Side-chain edits in a minibinder directed at Schizosaccharomyces Vps29

The starting design was a helical minibinder of 66 residues, modelled with its first helix lying across several strands and a neighbouring loop of vacuolar protein sorting-associated protein 29 (Vps29) from Schizosaccharomyces. All structures and changes in binding described here were computed, and none was measured.

Target sequence: MLVLVIGDFHIPNRSPKLSEKFRQLLVPGKINQIICLGNLTSPSIYDYLKHVCADLKLVRGAYDIENKSPIAGKLILGSFKVAYTSGHLIVPQDSPEALSILAREMDADIVLYGNTHKFSAFELDNCFFVNPGSATGAPTVSAANDDTKITPSFVLMDVQGAVLILYVYRIFDGEVRVEKMQYRKPE

Starting binder sequence: GPRYSYYDHISLILIMREIRRFLRENRPELLDEIEELFDRELPEDFDEFEEVGRRLERILDELKAQ

Backbone model:
Amino acid sequence: MLVLVIGDFHIPNRSPKLSEKFRQLLVPGKINQIICLGNLTSPSIYDYLKHVCADLKLVRGAYDIENKSPIAGKLILGSFKVAYTSGHLIVPQDSPEALSILAREMDADIVLYGNTHKFSAFELDNCFFVNPGSATGAPTVSAANDDTKITPSFVLMDVQGAVLILYVYRIFDGEVRVEKMQYRKPE
Amino acid sequence: GPRYSYYDHISLILIMREIRRFLRENRPELLDEIEELFDRELPEDFDEFEEVGRRLERILDELKAQ
């Protein structure tokens, strides 16, 4: 099962559009499911994602004012119990301890979270944590006037039973680069 | 958009999934070897996707012909 994990677009307020390089990849008929971690914030981005894949699981980000989606969700992918959230309620932000507590509270093997606009993937306490970063490389509130460039990114999860193959798509200097990682559910 | 049909990075993933499915059903002893091949063939640069895609499809066709 091939699952797109994507979020933190912030269109149009922080980024004008999704890169054409990513739009050329994200076409109908290839992806089985989308998990969108919110912060669209344009209805046109919702419509675009539904066009790419009708099976769209959406959670509400901090800046999705008219979004009526839940704050968090849970589903089963292969042998994995997957929790997904925008991450704006995780305090301290991006805390591995806070994420591990959330994983235990939701009885999750995988936690998908966002809000930091930075890709991250790590294992802690027999759980795997994935942040797809910002699809548009949108600036964060704390970095709005910072010279640091945020890298556009999303992930694809190829779930095969108890094995997750993670493909990380990033844009560096106008070029798409892809990294592959693997996670096997602990026995 | 431009013609890239079967041979963007996601197309490669789809071909690899088909090869894995065939091997699981018919030649499961080759699964470890095919994963090593996939790791070698996955390009870091998107310029080579058509060449890699055609090679992967040839591998699938040759496996099915046996």

Along that helix, the binder's His9, Ile10, Ile13 and Leu14 lay against a surface that included the target's Leu2, Leu25, Lys30, Leu156, Tyr167 and Tyr169. At one end, binder Asp8 and Ser11 made polar contacts with target Lys30. At the other, binder Arg17 and Arg20 paired with target Asp158, and Arg24 hydrogen-bonded to target Gln160. Asp39 on the second helix and Phe46 in the following loop also reached the target. Each variant carried one edit and was compared with the parent sequence, meaning the best design at that point.

The binder bearing leucine in place of Ile10 was predicted to outperform the parent sequence by a large margin. Isoleucine had rested on the target's Leu25, Lys30 and Leu156, whereas leucine lay against Val27, Lys30 and Ile31. Leucine branches farther from the backbone and suits a helix better, which may have let it settle into this nonpolar patch. Among other adjustments, binder His9 moved from target Tyr167 to Leu25, and Arg17 gained a backbone hydrogen bond with target Gln160. The edit was carried forward.

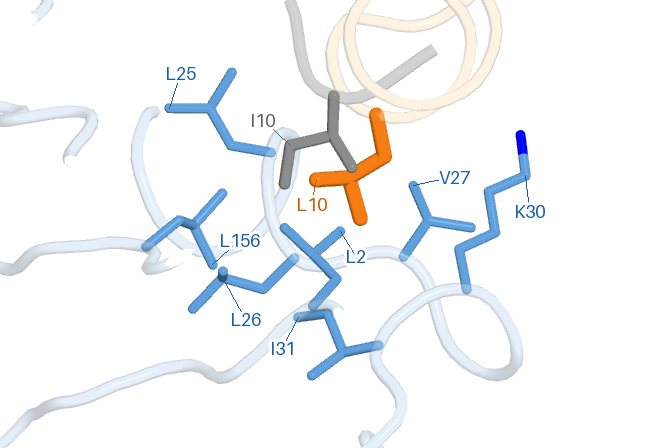
Leucine (orange) in place of Ile10 (gray), with target residues in blue, including Leu25, Val27, Lys30, Ile31 and Leu156. Here and below, any dashes link polar atoms that lie close in one sampled model; only those that persist from model to model count as bonds in the text.

With arginine in place of Pro2, the modelled complex was about as stable as before. Neither residue held a steady contact from this position near the binder's amino terminus, so the added charge had no evident partner. Proline was retained.

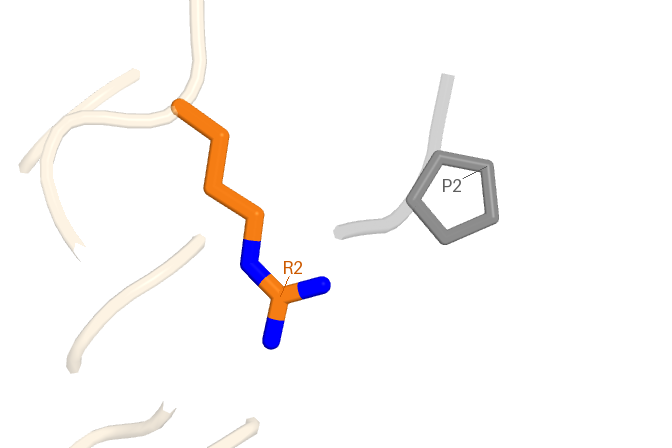
Arginine in place of Pro2, with the old binder laid onto the new pose and no target residue near enough to draw.

Glutamine in place of Leu14 was predicted to reduce binding. Leucine, on the first helix, had lain against target Lys30, which glutamine only grazed, and the backbone hydrogen bond between binder Arg17 and target Gln160 disappeared. The hydrocarbon stem of a lysine offers a nonpolar surface, which a polar amide probably covered less well. The edit was discarded.

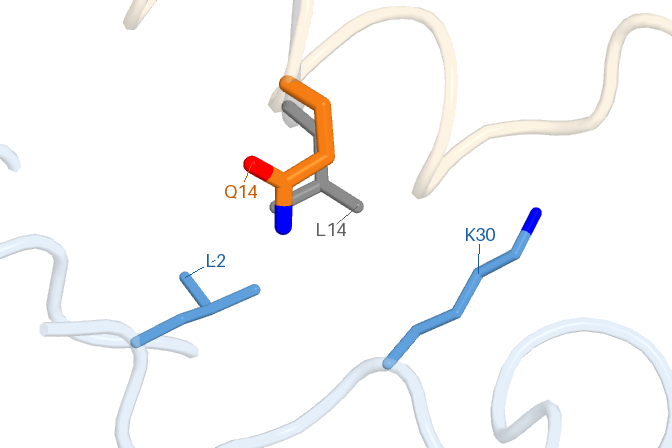
Glutamine in place of Leu14, beside the target's Leu2 and Lys30.

Glutamate in place of Arg24 lowered the predicted affinity and was likewise set aside. Arginine had hydrogen-bonded to target Gln160 from the far end of the first helix, but the shorter, acidic side chain scarcely reached it. Hydrogen bonds from binder Arg17 to Gln160 and from Arg20 to target Tyr167 were also lost, suggesting that this end of the helix had loosened.

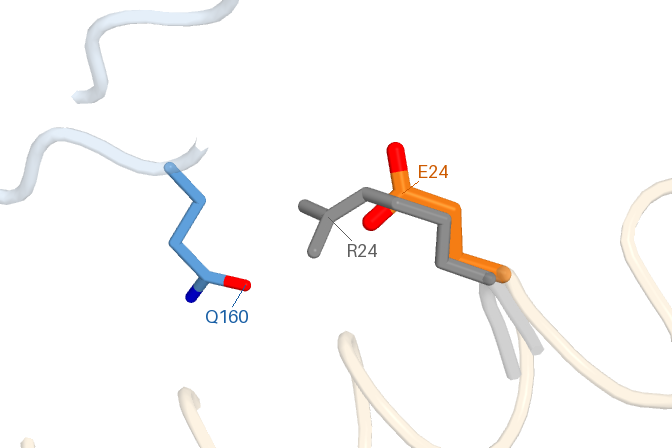
Glutamate in place of Arg24, near the target's Gln160.

With phenylalanine in place of Tyr4, computed affinity stayed near that of the parent sequence. Tyrosine, in the loop before the first helix, had made no lasting contact, while phenylalanine leaned on target Lys30. This extra peripheral contact brought no clear benefit, and tyrosine remained.

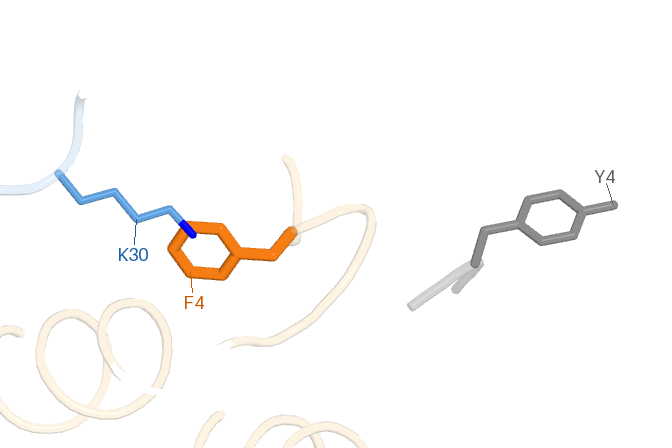
Phenylalanine in place of Tyr4, near target Lys30, with the old binder laid onto the new pose.

The variant bearing lysine in place of Pro43 outperformed the parent sequence in the predictions. Both residues merely brushed target Val178, so the gain was probably indirect. Binder Phe38 now rested against the target's Tyr167 and Lys180, while Leu42 left Lys180. Proline lacks the amide hydrogen used in helical hydrogen bonding, and replacing it may have let the second helix sit more favourably. This variant became the parent sequence.

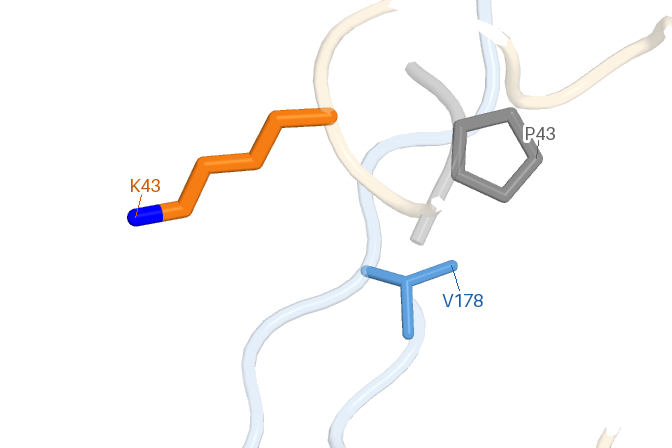
Lysine in place of Pro43, near the target's Val178.

With glutamate in place of Asp47, the complex was predicted to be about equally stable. Neither residue engaged the target consistently from this loop, and the edit preserved the negative charge near target Glu175. Aspartate was kept.

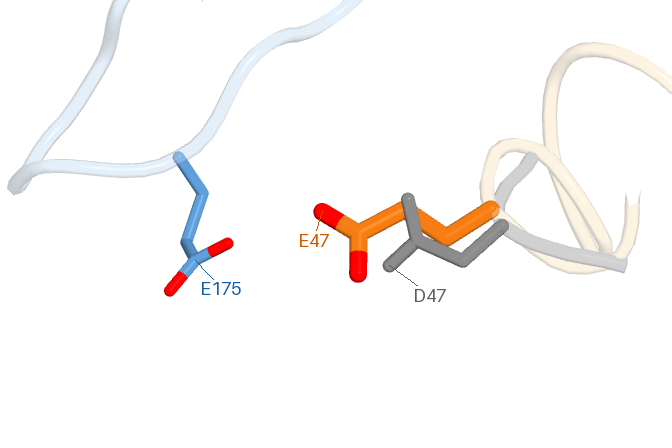
Glutamate in place of Asp47, near the target's Glu175.

Arginine in place of Glu51 was predicted to enhance binding. This third-helix position had no steady contact with the target before or after, and the only change elsewhere was that binder Leu42 drew away from target Tyr167. The contacts therefore did not explain the gain, although the charge reversal might have altered longer-range electrostatics or the binder's own fold. The edit joined Leu10 and Lys43 in the parent sequence.

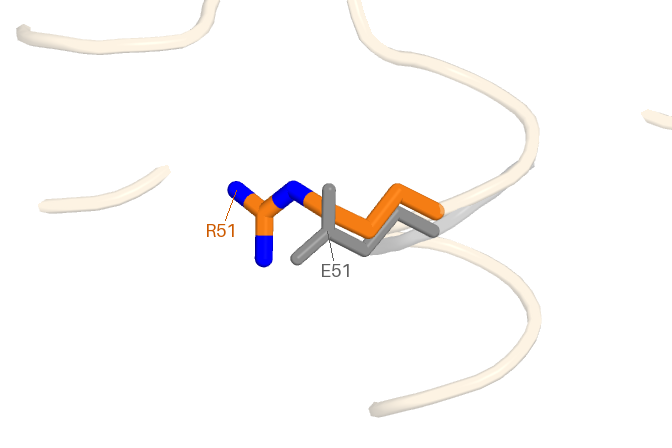
Arginine in place of Glu51, with no target residue close enough to be shown.

Tryptophan in place of Arg17 lowered the computed affinity. Arginine had both lain against target Asp158 and formed a salt bridge with it, whereas tryptophan rested on Gln160. The neutral ring apparently could not make up for the lost charge pair, and the edit was dropped.

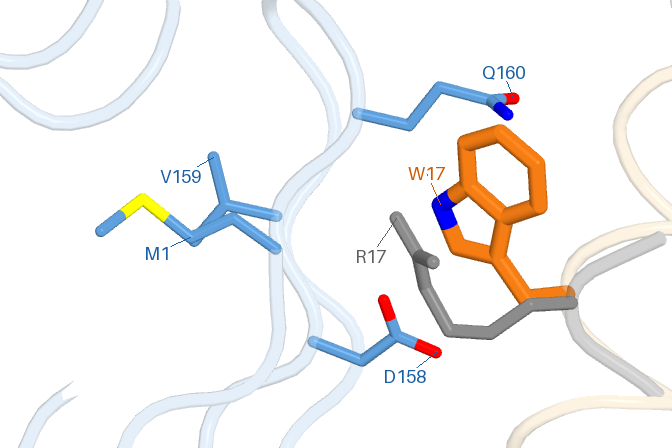
Tryptophan in place of Arg17, among the target's Met1, Asp158, Val159 and Gln160.

With proline in place of Glu35, predicted affinity fell sharply relative to the parent sequence. Glutamate had formed a salt bridge from the second helix to target Lys180, and the variant could not be placed reliably on the target. Proline removed the charge and probably disturbed the helix too, and the two effects could not be separated. Glutamate stayed.

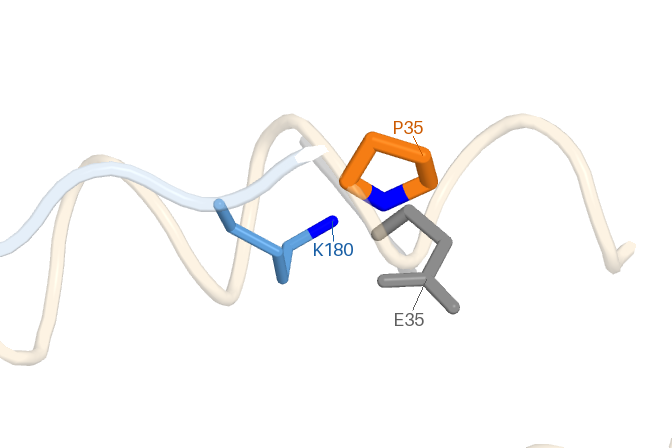
Proline in place of Glu35, near target Lys180, with the variant laid onto the earlier design's pose.

The binder bearing asparagine in place of Ile13 was predicted to fall far short of the parent sequence. Isoleucine had sat on the target's Leu2 and Tyr167 at the centre of the interface, while asparagine yielded no dependable bound arrangement. Burying a small polar amide against these hydrophobic groups would be expected to cost both packing and hydration. The edit was rejected.

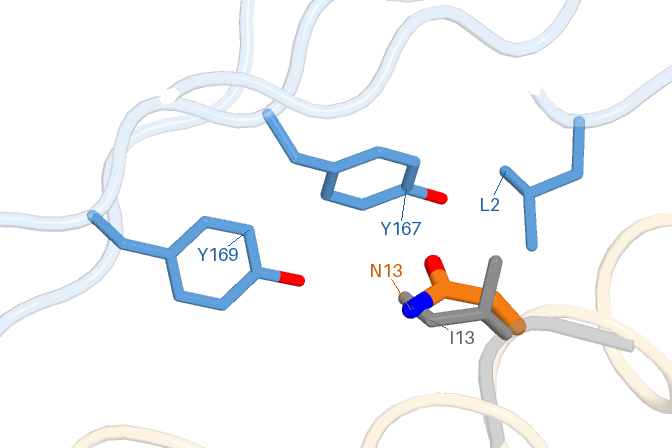
Asparagine in place of Ile13, laid onto the earlier design's pose beside the target's Leu2, Tyr167 and Tyr169.

With arginine in place of Leu42, the modelled complex was less stable. Leucine, on the second helix, had by then only skimmed the target's Tyr167 and Val178. Arginine hydrogen-bonded to the Val178 backbone, and binder Arg17 regained its backbone bond with target Gln160. These gains did not account for the decline, which may have reflected a positive charge placed near target Lys180 or poorer packing within the binder. Leucine was retained.

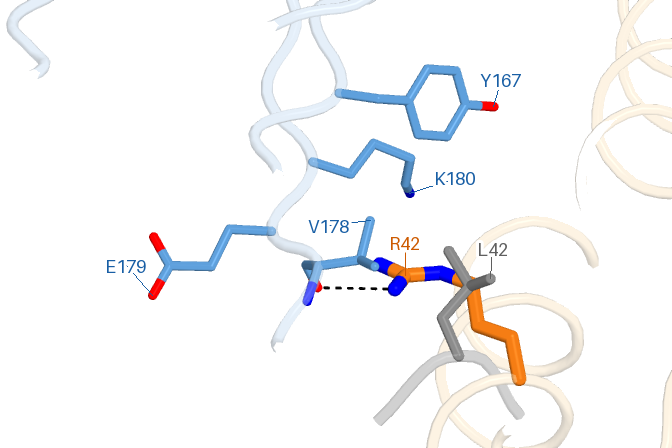
Arginine in place of Leu42, beside the target's Tyr167, Val178, Glu179 and Lys180.

Valine in place of Leu10 was predicted to reduce binding greatly. It kept the contact with target Lys30 but reached neither Val27 nor Ile31. Binder Leu14 also came off Lys30, and Ile13 rather than Arg17 now rested on target Asp158. Valine and the original isoleucine both branch next to the backbone, and both fared far worse than leucine, suggesting that shape mattered here as well as hydrophobicity. The parent sequence was unchanged.

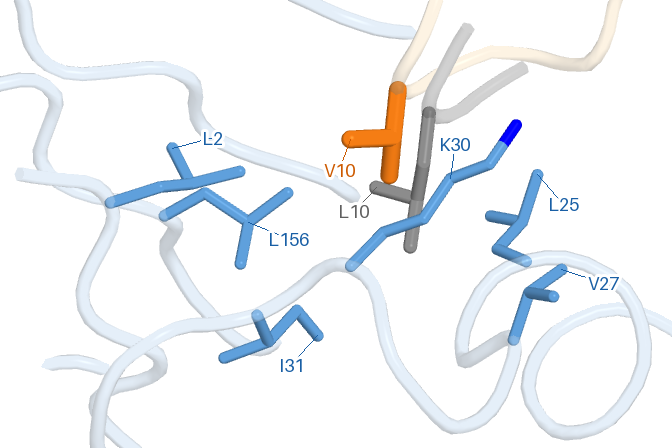
Valine in place of Leu10, among target residues including Leu25, Val27, Lys30 and Ile31.

Tyrosine in place of Phe22 left the predicted affinity much as it was. Although on the first helix, neither ring made steady contact with the target. The backbone hydrogen bond between binder Arg17 and target Gln160 reappeared, again without an improvement, and the edit was not adopted.

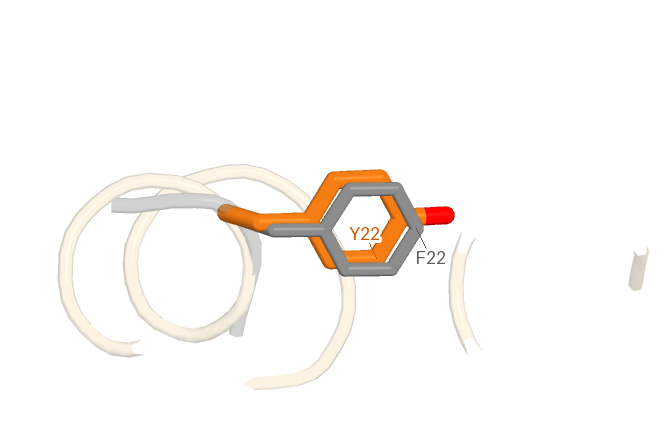
Tyrosine in place of Phe22, with no target residue near enough to draw.

With tryptophan in place of Asp8, computed affinity dropped far below that of the parent sequence. Aspartate, just ahead of the first helix, had touched target Val27 and formed a salt bridge with Lys30, whereas tryptophan held no stable contact. The binder's Arg3 and Tyr6 now met target Gln24, and Tyr6 also met Lys21, but these contacts apparently could not replace the charged anchor. The edit was discarded.

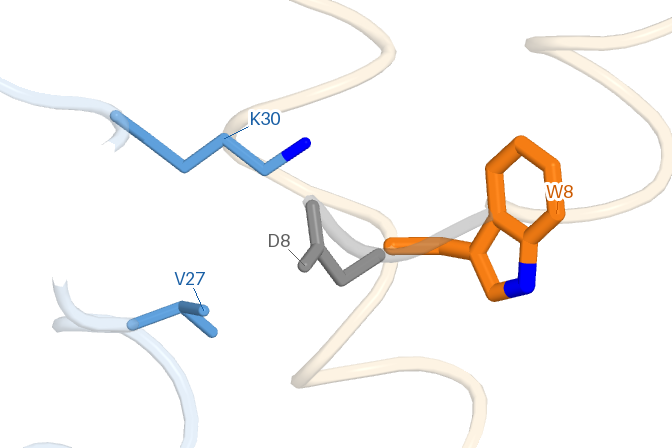
Tryptophan in place of Asp8, near the target's Val27 and Lys30.

The best design overall carried leucine in place of Ile10, lysine in place of Pro43 and arginine in place of Glu51. It was predicted to bind far better than the starting design, and its interface was modelled with confidence.

Final binder sequence: GPRYSYYDHLSLILIMREIRRFLRENRPELLDEIEELFDRELKEDFDEFERVGRRLERILDELKAQ

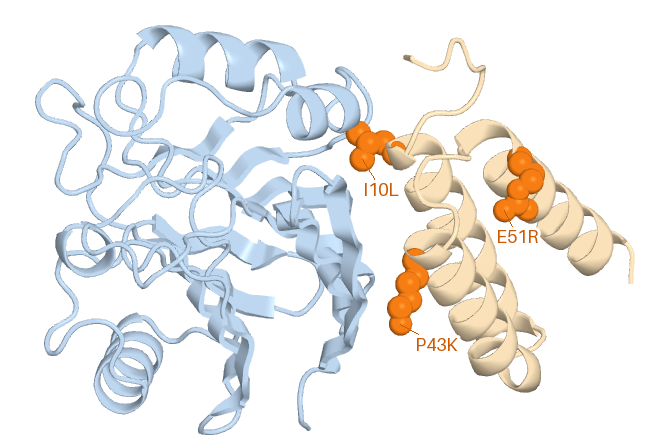
The final complex, with the target in pale blue, the binder in pale orange and the side chains that differ from the start as orange spheres.

Taken together, the predictions favoured a first helix with a nonpolar centre and polar anchors at both ends. The centre called for leucine at binder position 10, against the target's Val27, Lys30 and Ile31, with hydrophobic side chains at 13, on Leu2 and Tyr167, and at 14, along Lys30. The favoured anchors were an acid at binder position 8 for target Lys30, and arginines at 17 and 24 for Asp158 and Gln160. On the second helix, binder Glu35 and Asp39 paired with target Lys180. The binder's His9, Ser11, Arg20, Phe38, Asp39 and Phe46 all contributed contacts but were never varied.

Lysine at binder position 43 and arginine at 51 were favoured for reasons that seemed indirect, while the edits at 2, 4, 22 and 47 made little difference. The predictions argued against polar or undersized residues in the nonpolar centre, aromatic rings in place of salt bridges, an acid at 24, arginine at 42, and proline within the second helix.